Engineer: The target is a haemolysin-type calcium binding-related domain-containing protein from Gammaproteobacteria.

Target sequence: MFSFSWVIGSGDGAQGGSTDDVQIEKVLDKVELILDRSGSVTLDVIDGGELGPESLQVETESGKSVISLGENTNDDYVVRTFTSRSVHDEKVLILGNEWDSKLVCEDSALVKAIVKEFLSTGNVSRDVLS

Starting antibody Fv: VH: EVQLVQSGAEVKKPGESLKISCKGSGYTNKWEGIAWVRQMPGKGLEWMGMIAPYDGNTRYSPSFQGQVTISADKSITTAYLQWSSLKASDTAMYYCARMLVFLKRASQRWGQGTLVTVSS VL: DIVMTQTPLSSPVTLGQPASISCRSSQSDNEFLLHLHISWLQQRPGQPPRLLIYKASRRASGVPDRFSGSGAGTDFTLKISRVEAEDVGVYYCMQNLQYPPTFGGGTKVEIK

Folding the sequences together gives this model.
């Protein structure tokens, strides 16, 4: 069971909302919009168990995304993220925050696949988010 | 259960230096930073700054920039807060807390606090 | 910096009665996301802060269900449905959407 929150755009022109009536096609439509423009999408697990993944967030600007999956463990809340093999040692500004370029995904198809996997299984492969 | 353990209370005089520590045990998530929070006697909470593990950089609240130094050991398992020259106005309780760099949410893990008293 | 304004400053409550604490943010730009980054903390006398509520409405692990959070936009509320003796302390709201993170001024809950 998921809750879905989104923002399309940034600043004064931003539009957003949230819903507990999660439909995969509607979520992927918003993911397409942030990949074309900018913004964020967040999926939260509702009424999940005490352990395991509980949130997936994608933050995107100019086709560059930071992807994070939050997970409950016995004593810790841990985060898994996308990491590239980029050799560039630079900072990337996404939605007002600086990120190391190796944390940035520029593969829009992969972003969509990650969101779809999370909606389908409640998790994402550790080969993809580590 | 898994806790942050801070160094003990300090009694100091104005002009002295001080370095207090915050040590985590158990699992270390590289995406969690260690933040410092000040609570002056009878006052509320003030976020001072954080050291982030993934880039090793410190980030300071504007109110504390240049007033203190935040650092950590290589693995970010022990963080430090230090003053080069203490003032009486530095008398406060200092907490450390782990904070998520991603998802931007408050941590469940706080240290027990370190009382710093600065008086003549 | 984003100012978090809490009311009331003090909430004396008869044991077993409800308490309600309000928090308002000065932030207006990304109000659609703010609820995802609103937390409520409890500080019992002589203790460090403890996370009660995250994402405006989600109880942290081990928090009794008499605590509930709500709100959207820039206005948020923490409710205690039936105050118990162990609920005495100071409650803080916190935002971590816009750097730097900031706290409300605190609300003292005490038994009258």
């Amino acid at each position: 069971m998921f809750s879905f929150s989104w923002v399309i755009g940034s600043g004064d022109g931003a539009q957003g909302g949230s819903t507990d009536d999660v439909q995969i096609e509607k979520v992927l439509d918003k993911v397409e919009l942030i990949l074309d423009r900018s913004g964020s999408v967040t999926l939260d697990v509702i009424d999940g168990g005490e352990l395991g993944p509980e949130s997936l967030q994608v933050e995107t600007e100019s086709g560059k995304s930071v992807i994070s999956l939050g997970e409950n463990t016995n004593d810790d809340y841990v985060v898994r993220t996308f990491t590239s093999r980029s050799v560039h040692d630079e900072k990337v500004l996404i939605l007002g925050n600086e990120w190391d370029s190796k944390l940035v995904c520029e593969d829009s198809a992969l972003v969509k696949a990650i969101v779809k996997e999370f909606l389908s299984t409640g998790n994402v492969s550790r080969d993809v988010l580590s | 259960e898994v806790q942050l353990v801070q160094s003990g209370a300090e009694v100091k005089k104005p002009g002295e230096s001080l370095k207090i520590s915050c040590k985590g045990s158990g699992y270390t998530n590289k995406w969690e930073g260690i933040a410092w929070v000040r609570q002056m006697p009878g006052k509320g909470l003030e976020w001072m700054g954080m050291i982030a593990p993934y880039d090793g950089n410190t980030r300071y609240s504007p109110s504390f920039q240049g007033q203190v130094t935040i650092s950590a050991d290589k693995s970010i398992t022990t963080a430090y807060l230090q003053w080069s020259s203490l003032k009486a106005s530095d008398t406060a309780m200092y907490y450390c807390a782990r904070m998520l760099v991603f998802l931007k949410r408050a941590s469940q893990r706080w240290g027990q606090g370190t009382l710093v008293t600065v008086s003549s | 910096d984003i100012v978090m304004t809490q009311t009331p400053l003090s909430s004396p409550v008869t044991l077993g009665q409800p308490a309600s604490i309000s928090c308002r943010s000065s932030q207006s730009d990304n109000e659609f996301l703010l609820h995802l980054h609103i937390s409520w903390l409890q500080q019992r006398p002589g203790q460090p802060p403890r996370l009660l509520i995250y994402k405006a409405s989600r109880r942290a692990s081990g928090v009794p269900d008499r605590f509930s959070g709500s709100g959207a936009g820039t206005d948020f509320t923490l409710k205690i449905s039936r105050v118990e003796a162990e609920d005495v302390g100071v409650y803080y709201c916190m935002q971590n959407l816009q750097y730097p993170p900031t706290f409300g001024g605190g609300t003292k809950v005490e038994i009258k």

Analyst: Every structure and binding outcome here is a computed prediction, not a measurement.

Engineer: Numbering the heavy (HC) and light (LC) chains sequentially, is LC R58S bad news for binding?

Analyst: No, the prediction is neutral against the reference, our best design so far. In CDR-L2, the arginine only grazes target D44, V45 and I46. Serine makes no lasting contact, but there seems little to lose.

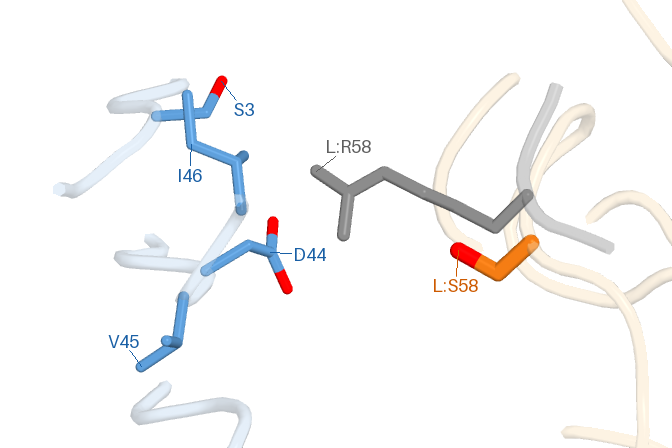
LC R58S near target D44, V45 and I46, with the old side chain gray, the new one orange and target residues blue. These views use one predicted model apiece and draw its polar contacts as dashes; the text counts only contacts that most of the models share.

Engineer: We're deciding what to keep, so should HC R105Y bind worse than the reference?

Analyst: No, it should bind about the same. This CDR-H3 position loses its salt bridge to target E54 but still rests against target Y77. New hydrogen bonds elsewhere may compensate. Ties leave the reference unchanged.

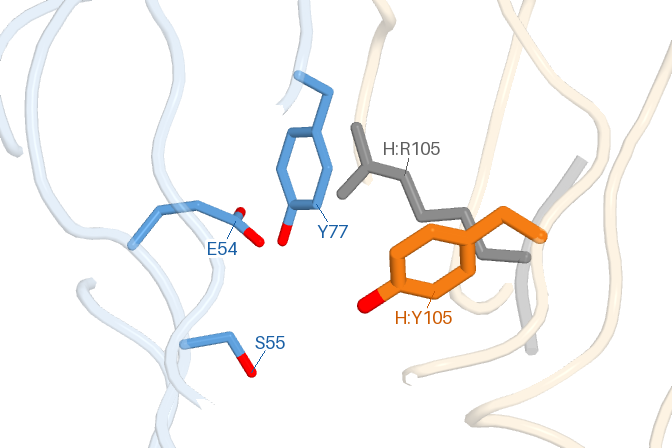
HC R105Y with target E54, S55 and Y77.

Engineer: What is the expected outcome of HC L103F + HC R105Y?

Analyst: Probably unchanged binding. In CDR-H3, leucine touches target Q57 and Y77, while phenylalanine spreads across target S55, Q57, S68, L69, G70 and V79. The tyrosine loses the salt bridge and only skims Y77, so gains and losses may cancel.

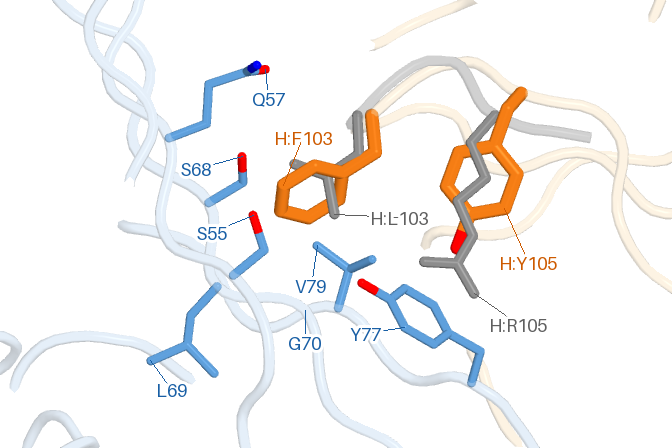
HC L103F + HC R105Y with target Q57, S68, Y77 and V79.

Engineer: If we swap in HC N29S + HC W31F, does the binder hold on any differently?

Analyst: Not really, by prediction. In CDR-H1, serine gives up asparagine's contact with target V78. Phenylalanine covers target V79, T81 and L103 as tryptophan does, suggesting a smaller aromatic ring suffices on this largely nonpolar patch.

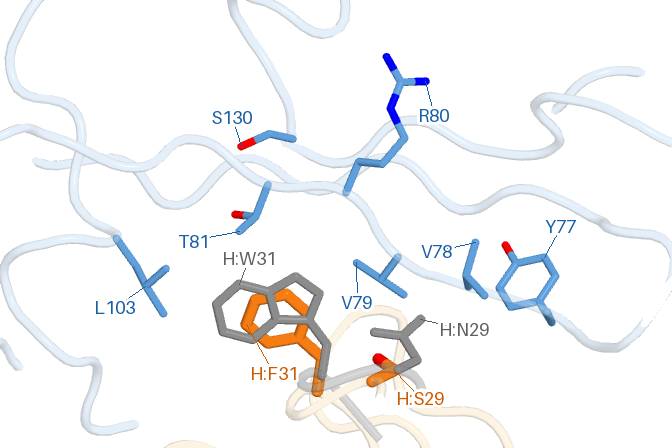
HC N29S + HC W31F with target V78, V79, T81 and L103.

Engineer: Does HC N29T + HC R105Y compromise binding?

Analyst: No, it is predicted to match the reference. Threonine lets go of target V78, and tyrosine trades the target E54 salt bridge for a hydrogen bond to target Y77. LC K55 also loses its E54 bridge while LC R58 gains one to target D44, perhaps evening things out.

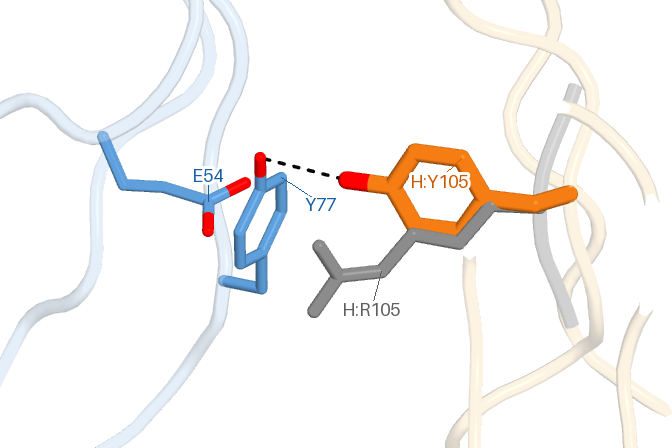
HC R105Y with target E54 and Y77.

Engineer: Is LC L33F + LC Y54L bad news?

Analyst: Yes, predicted binding suffers, so the reference stays. In CDR-L1, phenylalanine meets target V7 just as leucine does, while framework position LC 54 loses a faint touch on target E54. These contacts don't explain the drop, and neither mutation is isolated.

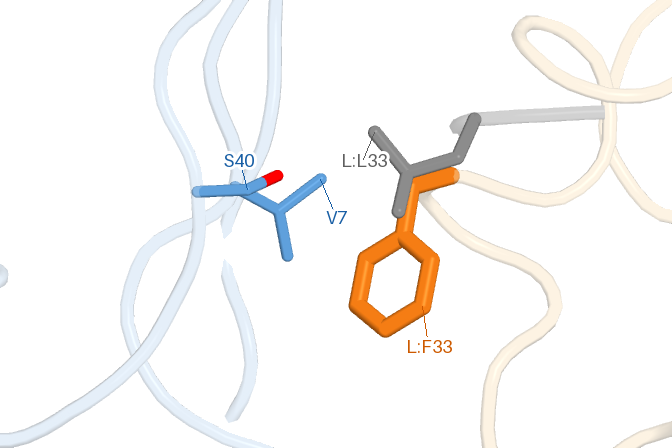
LC L33F with target V7 and S40.

Engineer: Should the HC Y27R + LC F32S variant bind worse than the reference?

Analyst: No, it is expected to bind about equally. In CDR-H1, tyrosine's packing against target V78 gives way to an arginine that hardly reaches target D76. In CDR-L1, phenylalanine lies on target Q15 and G16, whereas serine meets G16 and G17 and hydrogen-bonds to the target W6 backbone, possibly offsetting the missing ring.

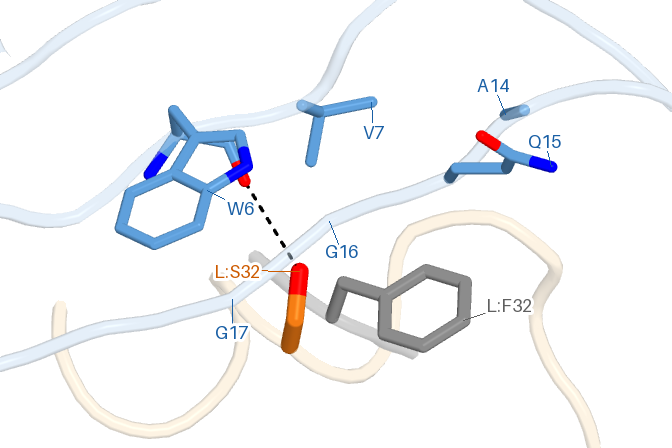
LC F32S with target W6, Q15, G16 and G17.

Engineer: What should we expect from LC R58L?

Analyst: Probably no change in modelled binding. Leucine loses arginine's glancing contacts with target D44, V45 and I46. As with serine, that suggests the position contributes little in this reference.

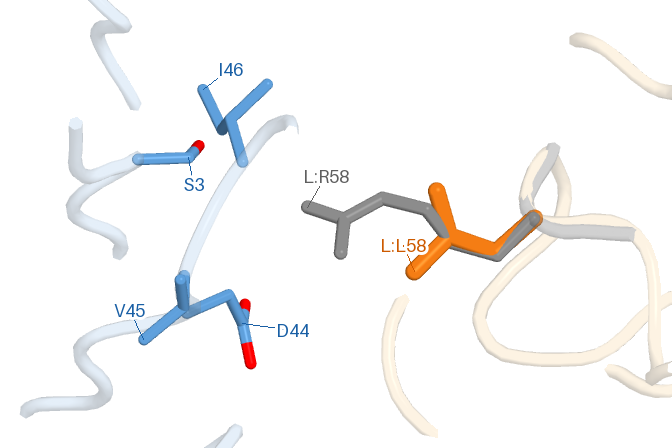
LC R58L with target D44, V45 and I46.

Engineer: With HC W31F + HC L103P swapped in, does the grip change?

Analyst: Yes, it is predicted to loosen. Phenylalanine again keeps tryptophan's partners, but proline exchanges target Q57 and Y77 for V79, which neighbouring HC F102 stops touching. Proline restricts the backbone and may distort CDR-H3, though it isn't tested alone.

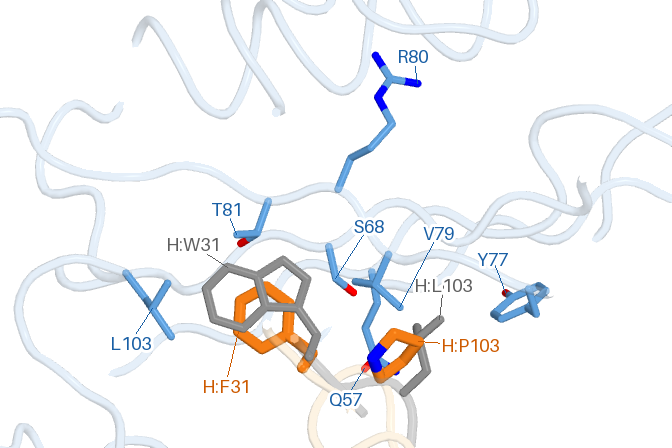
HC W31F + HC L103P with target Q57, Y77, V79 and T81.

Engineer: Does HC F102L compromise binding relative to the reference?

Analyst: No, it's a predicted improvement and becomes the reference. In CDR-H3, phenylalanine contacts target V66, S68, V79, T81 and W99. Leucine keeps V79, T81 and W99 and adds a backbone hydrogen bond to S68. A smaller hydrophobic side chain may let the loop settle better against the target's strands.

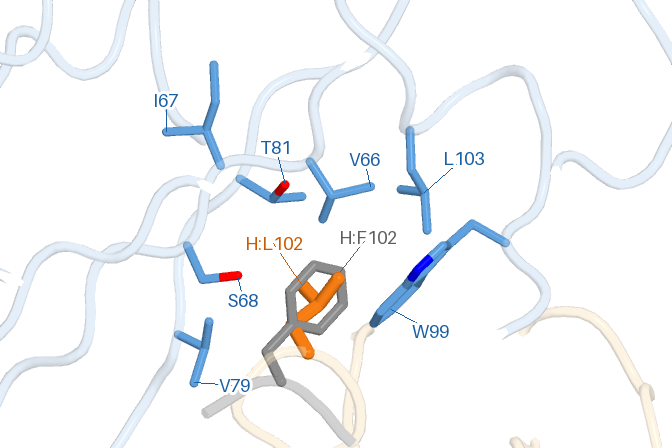
HC F102L with target V66, S68, V79, T81 and W99.

Engineer: Real talk, is LC H37Y bad news?

Analyst: No, good news: predicted binding rises, and this mutation is carried forward too. Histidine in CDR-L1 scarcely reaches target Q57, whereas the longer tyrosine hydrogen-bonds to it. HC L100 gains contact with target V79 and HC L103 regains Q57. Together these seem to outweigh losing the backbone bond to target S68.

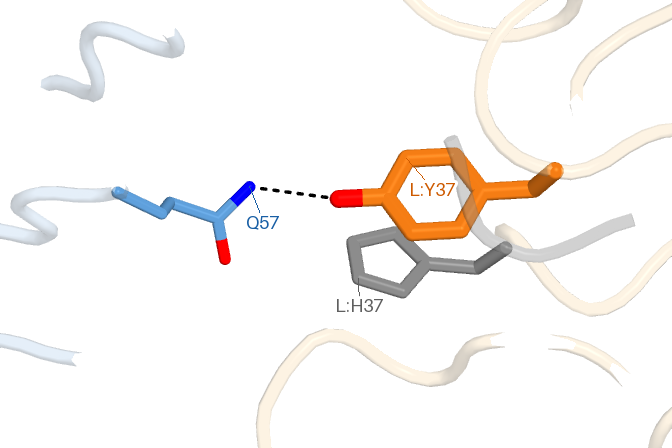
LC H37Y with target Q57.

Engineer: Should HC R98Y + LC F32Y bind worse than this new reference?

Analyst: Yes, far worse by prediction. In CDR-H3, HC R98 forms a salt bridge with target D76, and its replacement finds no stable partner. LC Y32 keeps target Q15 and G16 and adds A14, while HC L100 and HC L103 lose the contacts just gained. Losing the charge pair is a plausible cause, but the mutations aren't separated.

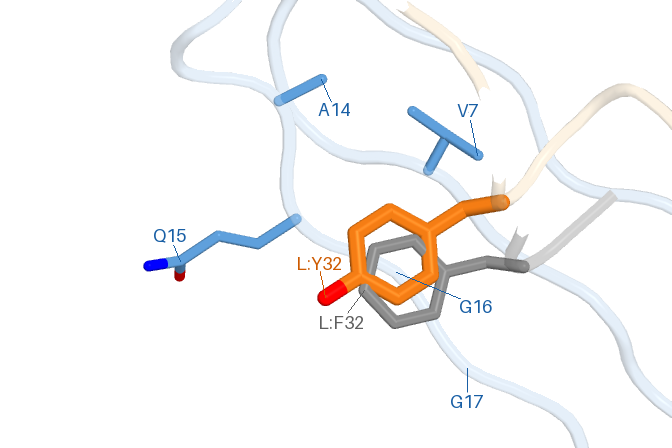
LC F32Y with target A14, Q15 and G16.

Engineer: What is the expected outcome of HC R109Y?

Analyst: Probably diminished binding. This CDR-H3 arginine also pairs with target D76, which tyrosine only brushes. That suggests the acidic target loop prefers a positive partner.

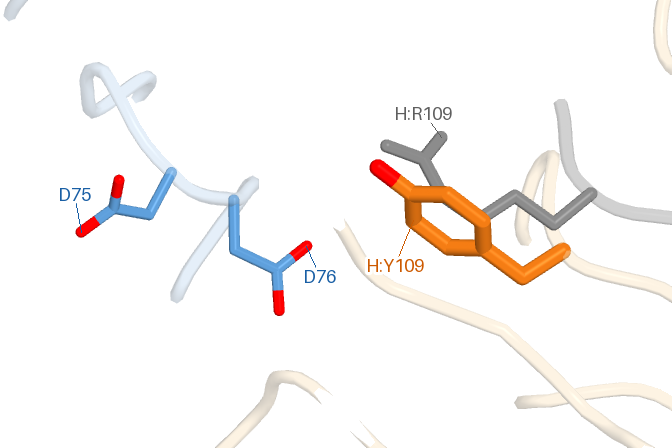
HC R109Y with target D75 and D76.

Engineer: If we swap in HC W31N, does the binder hold on differently?

Analyst: Yes, it loses hold in the model. Tryptophan spans target V79, T81 and L103, but asparagine reaches only V79. Since phenylalanine preserves those contacts, the patch seems to need a broad nonpolar face that a small amide lacks.

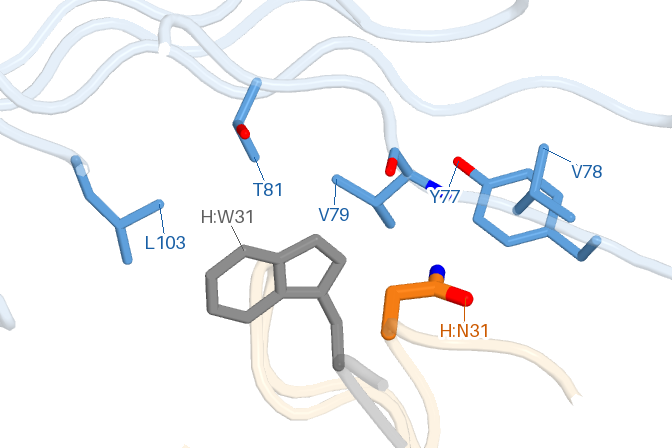
HC W31N with target V79, T81 and L103.

Engineer: Does HC E32Y + HC D55E compromise binding?

Analyst: No, computed binding improves, and both mutations join the reference. In CDR-H1, glutamate sits near the similarly charged target D76. Tyrosine removes that charge and hydrogen-bonds to the target Y77 backbone. In CDR-H2, either acid at HC 55 only grazes target K91. Relieved repulsion could explain the gain, but the result belongs to the pair.

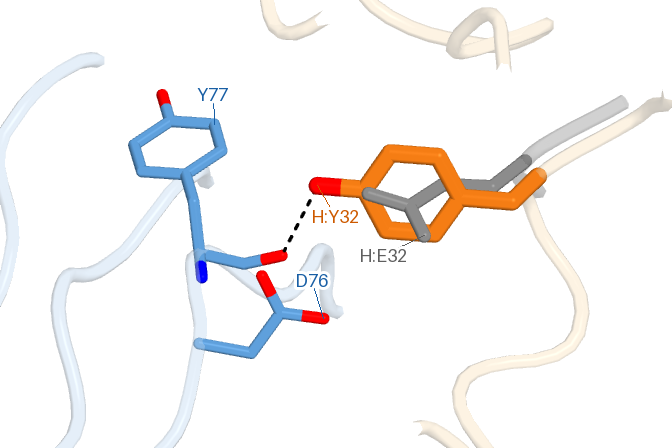
HC E32Y with target D76 and Y77.

Engineer: Is HC N29S + HC L100V bad news for binding?

Analyst: Yes, predicted binding suffers badly. Neither residue at HC 29 holds a target contact here. In CDR-H3, leucine nestles against target Y77 and V79, which the shorter valine hardly reaches, and LC K55 and LC R58 lose their salt bridges to target E54. Reach may matter at HC 100, though that mutation isn't tested alone.

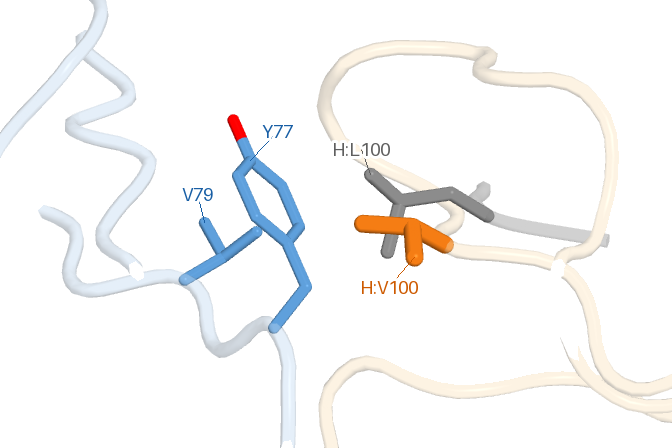
HC L100V with target Y77 and V79.

Engineer: Which variant ranks highest overall?

Analyst: The one carrying HC E32Y + HC D55E + HC F102L + LC H37Y. It is predicted to bind far better than the start, with a confidently modelled interface.

Final sequence: VH: EVQLVQSGAEVKKPGESLKISCKGSGYTNKWYGIAWVRQMPGKGLEWMGMIAPYEGNTRYSPSFQGQVTISADKSITTAYLQWSSLKASDTAMYYCARMLVLLKRASQRWGQGTLVTVSS VL: DIVMTQTPLSSPVTLGQPASISCRSSQSDNEFLLHLYISWLQQRPGQPPRLLIYKASRRASGVPDRFSGSGAGTDFTLKISRVEAEDVGVYYCMQNLQYPPTFGGGTKVEIK

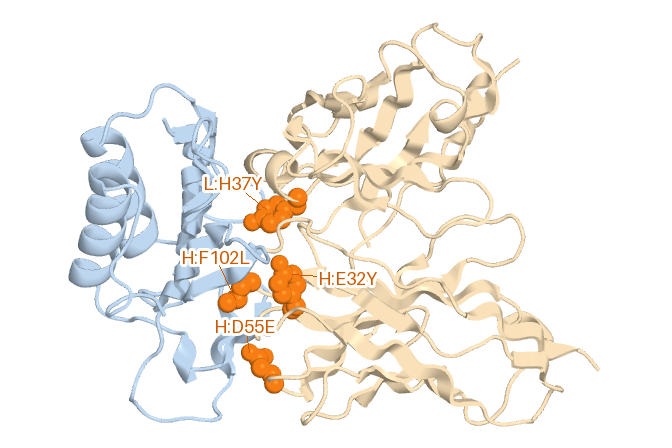
The final complex, with the target pale blue, the binder pale orange and side chains that differ from the start as orange spheres.

Engineer: So what does this target want from a binder?

Analyst: The predictions favor hydrophobic cover around target Y77, V79, T81 and W99, supplied by an aromatic at HC 31 and leucines at HC 100, 102 and 103. Near target D76, they favor arginines at HC 98 and 109 and a neutral hydrogen-bonding residue at HC 32. Tyrosine suits LC 37, where it reaches target Q57. LC K55 pairs with target D44 and E54, though it is never varied, while HC 105 and LC 58 tolerate substitution in the starting design.

They argue against a small polar residue at HC 31 or losing the charge at HC 109. Less certainly, because the evidence comes from paired mutations, avoid losing HC R98, shortening HC L100, placing proline at HC 103, keeping an acid at HC 32, or combining LC L33F + LC Y54L.